# Substitutions in a minibinder against an Actinomycetes metallopeptidase family protein

The target was a metallopeptidase family protein from Actinomycetes.

Target sequence: MVDVSPERFDALVDEAIDRIPTQFLDQLDQVIIQVHPYNLDEPTLLGLYEGIPLTERSNNHWGPPDQISLYRDMLCRISRTEEELVEQIRVTLLHEIGHYFGLEEEDLDRLGYG

Starting minibinder: SIPPGMSLSENKQMILQEIIDKMESRLRGLERQLKNPGGLSPEEFEARKIAFNDLKALIEKLKQ

Folding the sequences together gives this model.
């Protein structure tokens, strides 16, 4: 597993975001990316999209902003190097972005982002 | 990872197009269901109509 400070991890998240198509980044201005050590309920999660996908919204939301959570401890655990960690963060973000756009797990698996 | 001989910019465009292509495939599936609803309940039909319109608009936003 790779050992990085929280500050270094945040920098690696920024590098991963730079590898994502700009068109998705425009939509991410409406979604908050957060980093947590782990998910209390499901500690093996790498990421989690929380919210109503754009294709299922019936109202402009009046609750909290939609979120993509990244789980630092598991992401680091499955990565051997910083470069592997950046790639793993990128794949995780694309998977969660796919959920934001209303793609199902089957669709994401066929694209290799599952 | 980025295939050999491909720039980062080219890789990002390929990823964008792959996702758009999947979304368009889903859009065509919804269109077929709306044209041939079979055993769909009225609620199921309306949900698919909403999904079709929302997905179509999203695809157009991503292509801008």

All structures and outcomes were computed rather than measured, with each effect judged by comparing predicted interfaces.

## L58W

The first variant, L58W in the binder's second helix, ranked lower than the start. Neither design could be placed reliably on the target, so contacts offered no explanation. The start remained the incumbent.

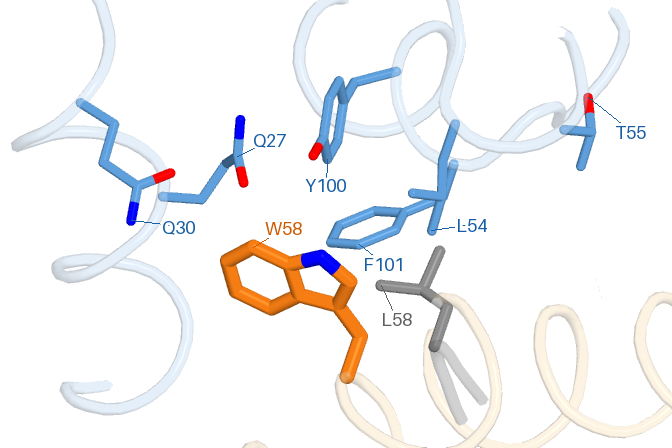
L58W is shown with the old side chain gray, the new one orange, and target residues including L54, Y100 and F101 blue. Each close-up shows one of several predicted models, with close polar atoms joined by dashes; the discussion ignores those that don't recur across predictions.

## K12W/E18Q

The calculation disfavored K12W/E18Q. These substitutions removed two charges from the first helix, but the binder's placement was still too uncertain to interpret. Neither was kept.

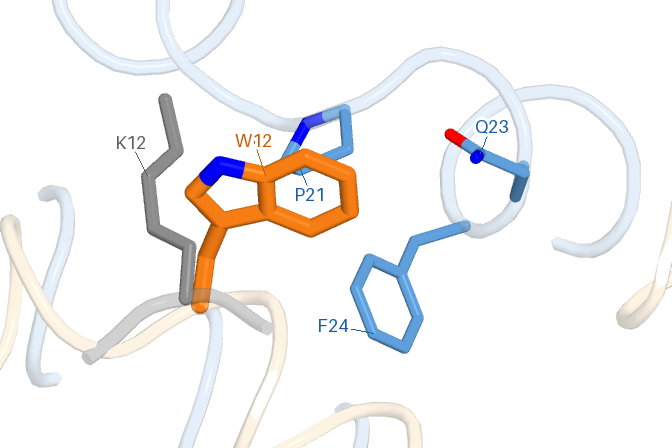
K12W is shown near target P21, Q23 and F24, with the old binder laid onto the new pose.

## D54N

D54N, in the second helix, was predicted to bind far better and became the incumbent. The complex now had a well-defined arrangement, in which binder N54 hydrogen-bonded to the backbone of target L54 and R57 and rested against target T55.

Aspartate and asparagine are nearly the same size, but asparagine is neutral and its side chain can donate hydrogen bonds. That probably suited this stretch of backbone, whose carbonyl oxygens would be poor partners for a carboxylate.

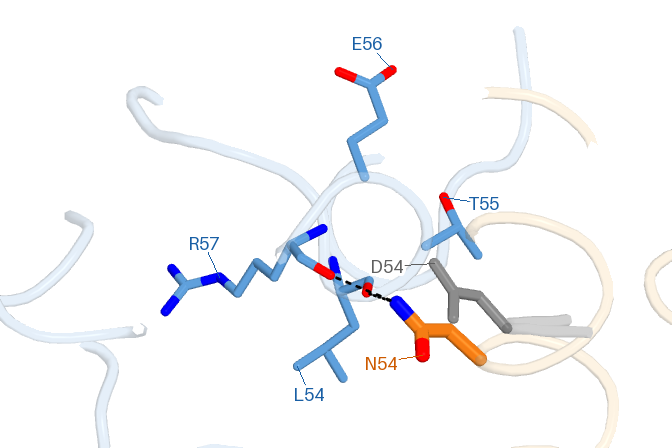
D54N is shown beside target L54, T55, E56 and R57.

## N11F/I19F

N11F/I19F ranked higher, and both first-helix substitutions were carried forward. Binder position 11 traded a hydrogen bond with target R90 for packing against it. Binder I19 had touched target F24, L103 and Y113, and F19 reached L94 and L111 as well.

The larger ring plausibly filled this hydrophobic patch more completely, although this variant alone could not divide the credit. The gain came despite losing binder E18's hydrogen bond to target Y113 and binder L62's contact with target F101.

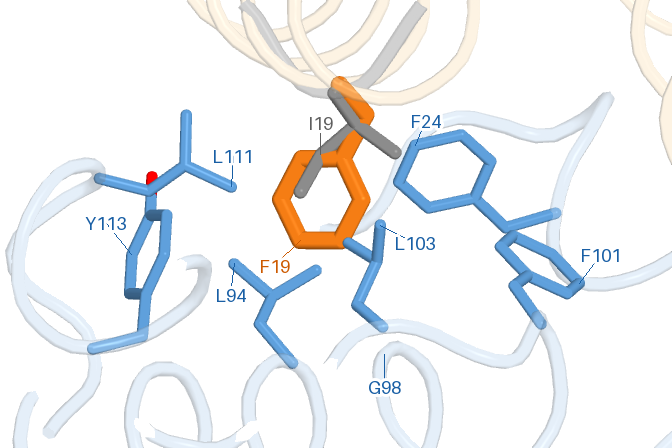
I19F is shown among target F24, L94, L103, L111 and Y113.

## M23E/A51I

With M23E/A51I, predicted binding was far worse, and the incumbent stayed. Binder M23, in the first helix, had lain against target F101. Binder A51, in the second, had touched target T55 and shared a backbone hydrogen bond with it. The variant had no dependable placement. A charge beside an aromatic ring, or a branched side chain where two backbones met, could each have been responsible.

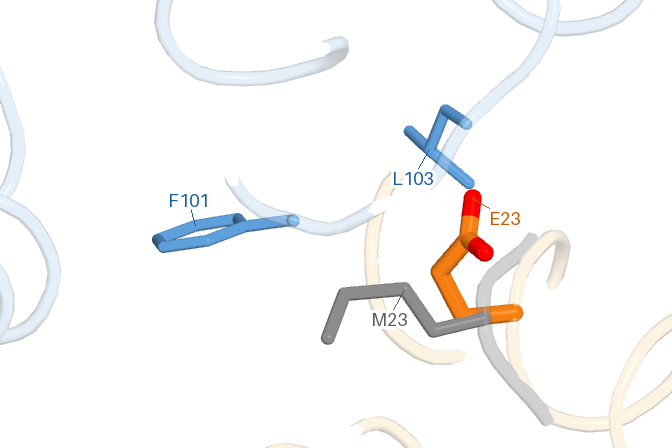
M23E is shown near target F101 and L103, with the variant laid onto the earlier design's pose.

## I15A/E18Y

The first-helix pair I15A/E18Y was strongly disfavored and was dropped. Binder I15 had contacted target P21 and L94, whereas alanine reached only P21. Binder E18 had merely grazed target L111 and Y113, while tyrosine settled against R110 and L111. Binder K22 also lost its contact with target L111. Thinner packing at position 15 may have outweighed anything the tyrosine added.

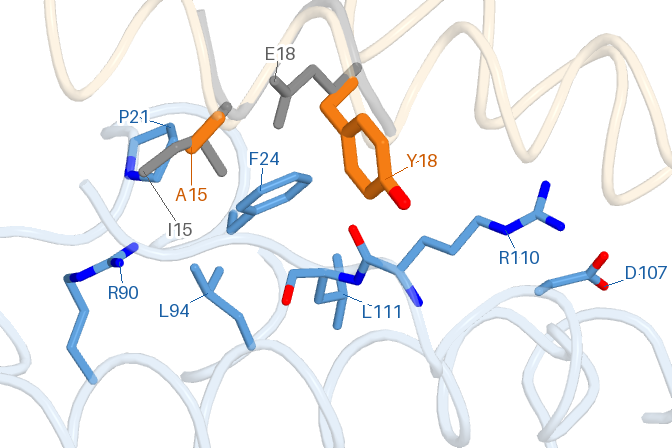
I15A/E18Y is shown with target P21, L94, R110 and L111.

## L58N/L62H

L58N/L62H ranked far below the incumbent. On the second helix, binder L58 had packed against target Q27, L54 and F101, and binder L62 against target Q23 and F24. With both leucines made polar, the binder's position became uncertain. This suggested that the helix needed a nonpolar face here, without showing which leucine mattered more.

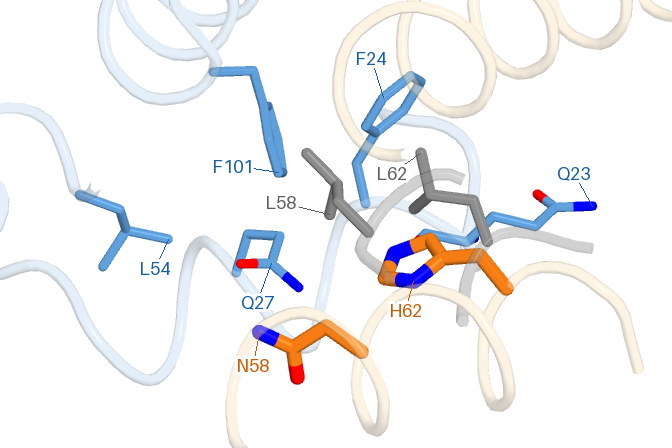
L58N/L62H is shown with target Q23, F24, Q27, L54 and F101.

## K12M

On its own, K12M in the first helix was predicted to bind far worse and was set aside. Binder K12 had stretched along target R19, I20 and P21 and hydrogen-bonded to the backbone of target D18. With methionine, no reliable arrangement emerged. Methionine offers a similarly long chain but no charged amino group, so the lysine's tip was probably the important loss.

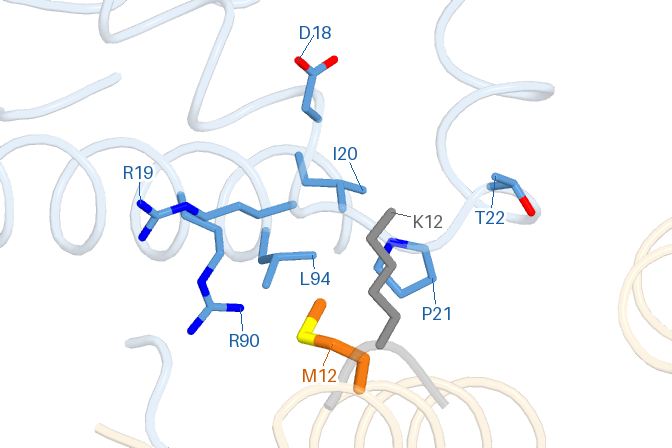
K12M is shown beside target D18, R19, I20 and P21.

## R26K/L62F

R26K/L62F left the ranking essentially unchanged, so the incumbent held. Binder R26, in the first helix, had made a hydrogen bond to the backbone of target G102 and a salt bridge with target E104. Lysine instead touched target L103 and paired with D107.

Binder F62 kept the leucine's contacts with target Q23 and F24 and added Q27 and F101, while binder M23 lost target F101. These gains and losses may have cancelled.

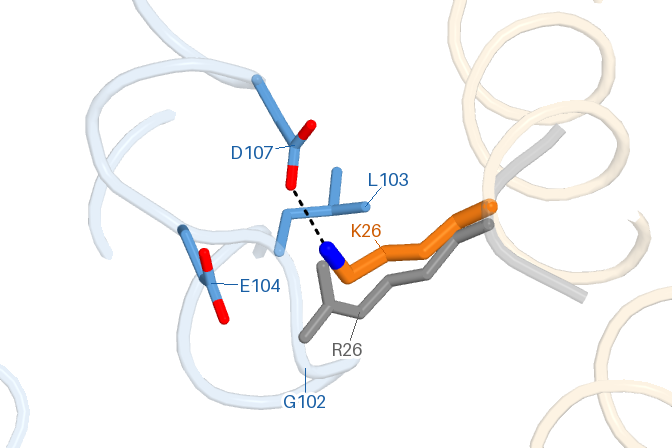
R26K is shown with target G102, L103, E104 and D107.

## E18Y/F19K

The calculation strongly disfavored E18Y/F19K, and it was not kept. Binder E18 had been peripheral, but F19 had sat among target F24, L94, L103, L111 and Y113. The variant could not be positioned with confidence. Burying a lysine's charge in that patch was the likelier cause, although E18Y was never tested alone.

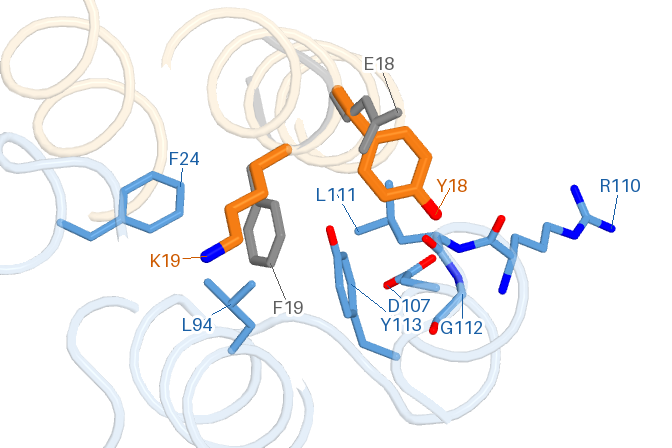
E18Y/F19K is shown near target F24, L94, L111 and Y113, with the variant laid onto the earlier design's pose.

## I15Q/E18F

I15Q/E18F ranked about level with the incumbent and did not replace it. Binder Q15 preserved the packing against target P21 and L94, added R90, and hydrogen-bonded to target R90 and the backbone of R19. Binder F18 leaned on target R110 and L111. Nearby, binder F19 gained target G98 and F101 but lost Y113, and binder K22 lost target L111.

Position 15 thus appeared to tolerate a polar side chain long enough to maintain the packing, although the extra hydrogen bonds came with no net gain.

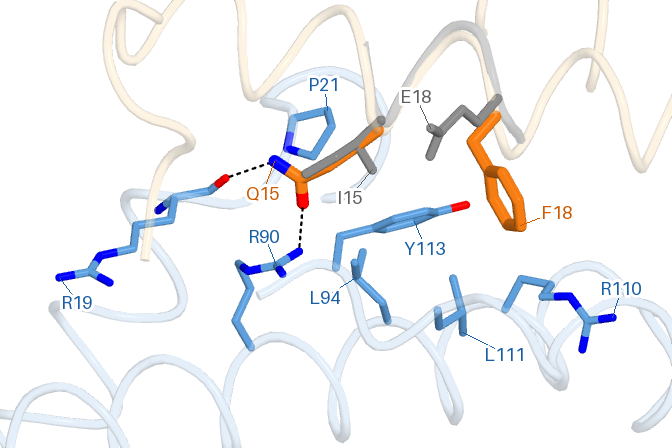
I15Q/E18F is shown with target R19, P21, R90, L94, R110 and L111.

## K22V/S25E

K22V/S25E, in the first helix, was favored and became the incumbent. Binder K22 had touched target L103, D107 and L111, but its positive charge lay close to target R110. Valine kept the D107 and L111 contacts without that charge. Binder S25 had lacked a stable partner, whereas E25 formed a salt bridge with target R110.

Both substitutions plausibly improved the electrostatics around this arginine, one by removing repulsion and the other by adding attraction. Their separate contributions remained unknown.

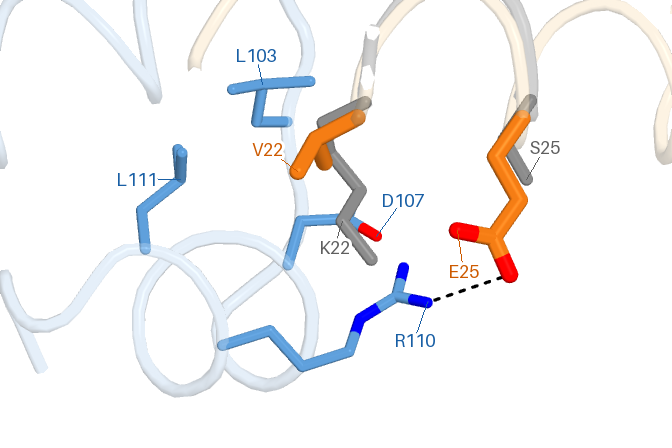
K22V/S25E is shown with target L103, D107, R110 and L111.

## F11Q/I15F

F11Q/I15F was predicted to bind worse than the new incumbent. Binder F11 had rested on target R90, but glutamine found no lasting contact. Binder F15 picked up target R90 alongside P21 and L94, and binder F19 gained target F101, while binder S1 lost its backbone hydrogen bond to target E87. A ring one helical turn along apparently did not make up for the losses.

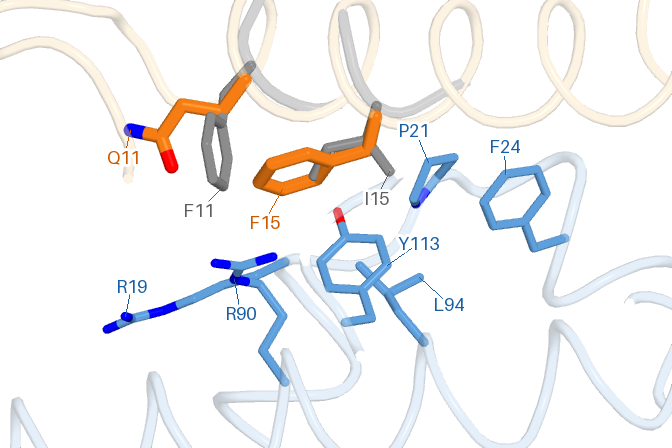
F11Q/I15F is shown with target R19, P21, R90 and L94.

## F11E/L58W

F11E/L58W ranked lower and was discarded. Binder E11 replaced the packing against target R90 with a salt bridge. Binder W58 retained target L54 and F101 but exchanged Q27 for Y100.

Elsewhere, binder K61 gained target Q27 and binder L62 gained target F101. However, binder N54 and L55 both stopped packing against target T55, and binder S1 lost its bond to target E87. The bulky tryptophan may have shifted the second helix. L58W had also been disfavored alone, but a cost from F11E could not be excluded.

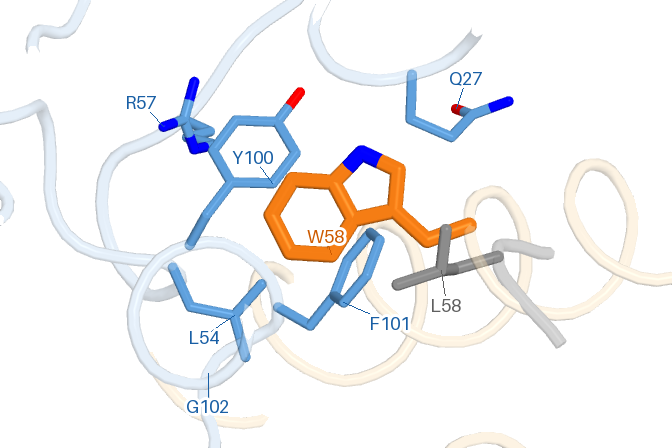
L58W is shown among target Q27, L54, Y100 and F101.

## V22I

V22I made no appreciable difference to predicted binding, and valine stayed. Binder I22 kept the contacts with target D107 and L111 and also reached R110. Either branched, uncharged side chain seemed adequate there.

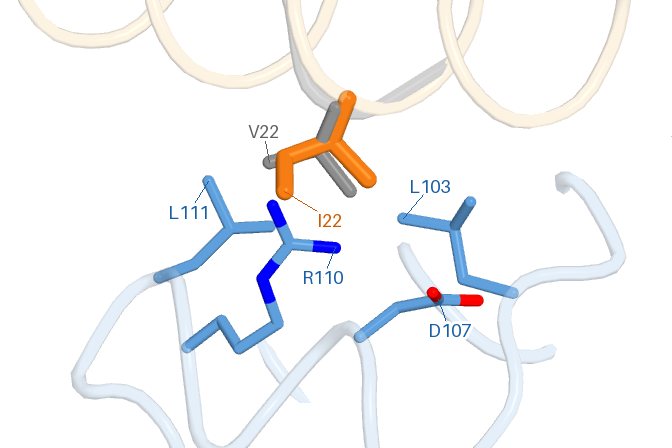
V22I is shown beside target D107, R110 and L111.

## F19I

The reversion F19I was disfavored, so phenylalanine remained. Binder I19 still touched target F24, L111 and Y113 but no longer reached L94 or L103. This single substitution supported the inference that the ring's fuller coverage of the patch had contributed to the gain from N11F/I19F.

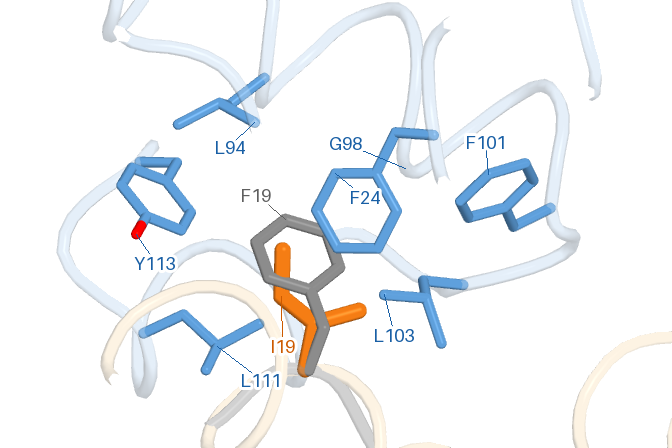
F19I is shown among target F24, L94, L103, L111 and Y113.

## The final design and the target's preferences

The best design carried N11F/I19F/K22V/S25E/D54N. It ranked far higher than the start, and its interface was predicted with confidence.

Final sequence: SIPPGMSLSEFKQMILQEFIDVMEERLRGLERQLKNPGGLSPEEFEARKIAFNNLKALIEKLKQ

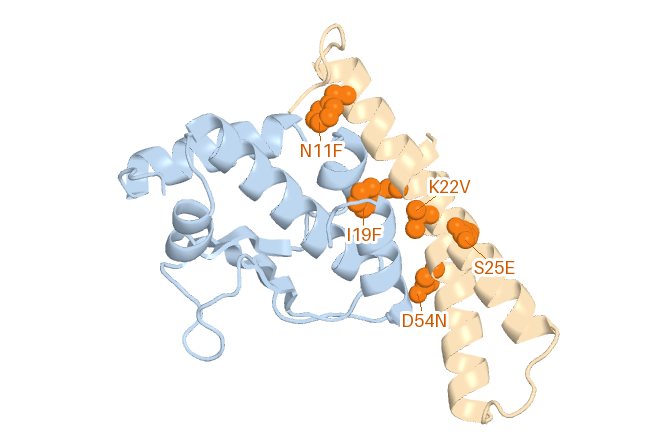
The final complex is shown with the target pale blue, the binder pale orange, and the side chains that differ from the start as orange spheres.

The predictions most clearly favored hydrogen-bond donors facing the target's backbone: asparagine at binder position 54, for target L54 and R57, and lysine at binder position 12, for target D18. They also favored a hydrophobic center, with binder F19 filling the patch around target F24, L94 and L103.

Paired substitutions suggested, less directly, keeping a ring at binder position 11, a medium-sized side chain at 15, a small one at 51, and nonpolar residues at 23, 58 and 62. Near target R110, the favored combination was an uncharged binder residue at 22 with glutamate at 25, while binder R26 supplied a positive partner for target E104 and D107.

The calculation disfavored aspartate at binder position 54, methionine at 12, isoleucine at 19 and tryptophan at 58. It also strongly disfavored variants that put charge at 19 or 23, shortened 15 to alanine, or made both 58 and 62 polar.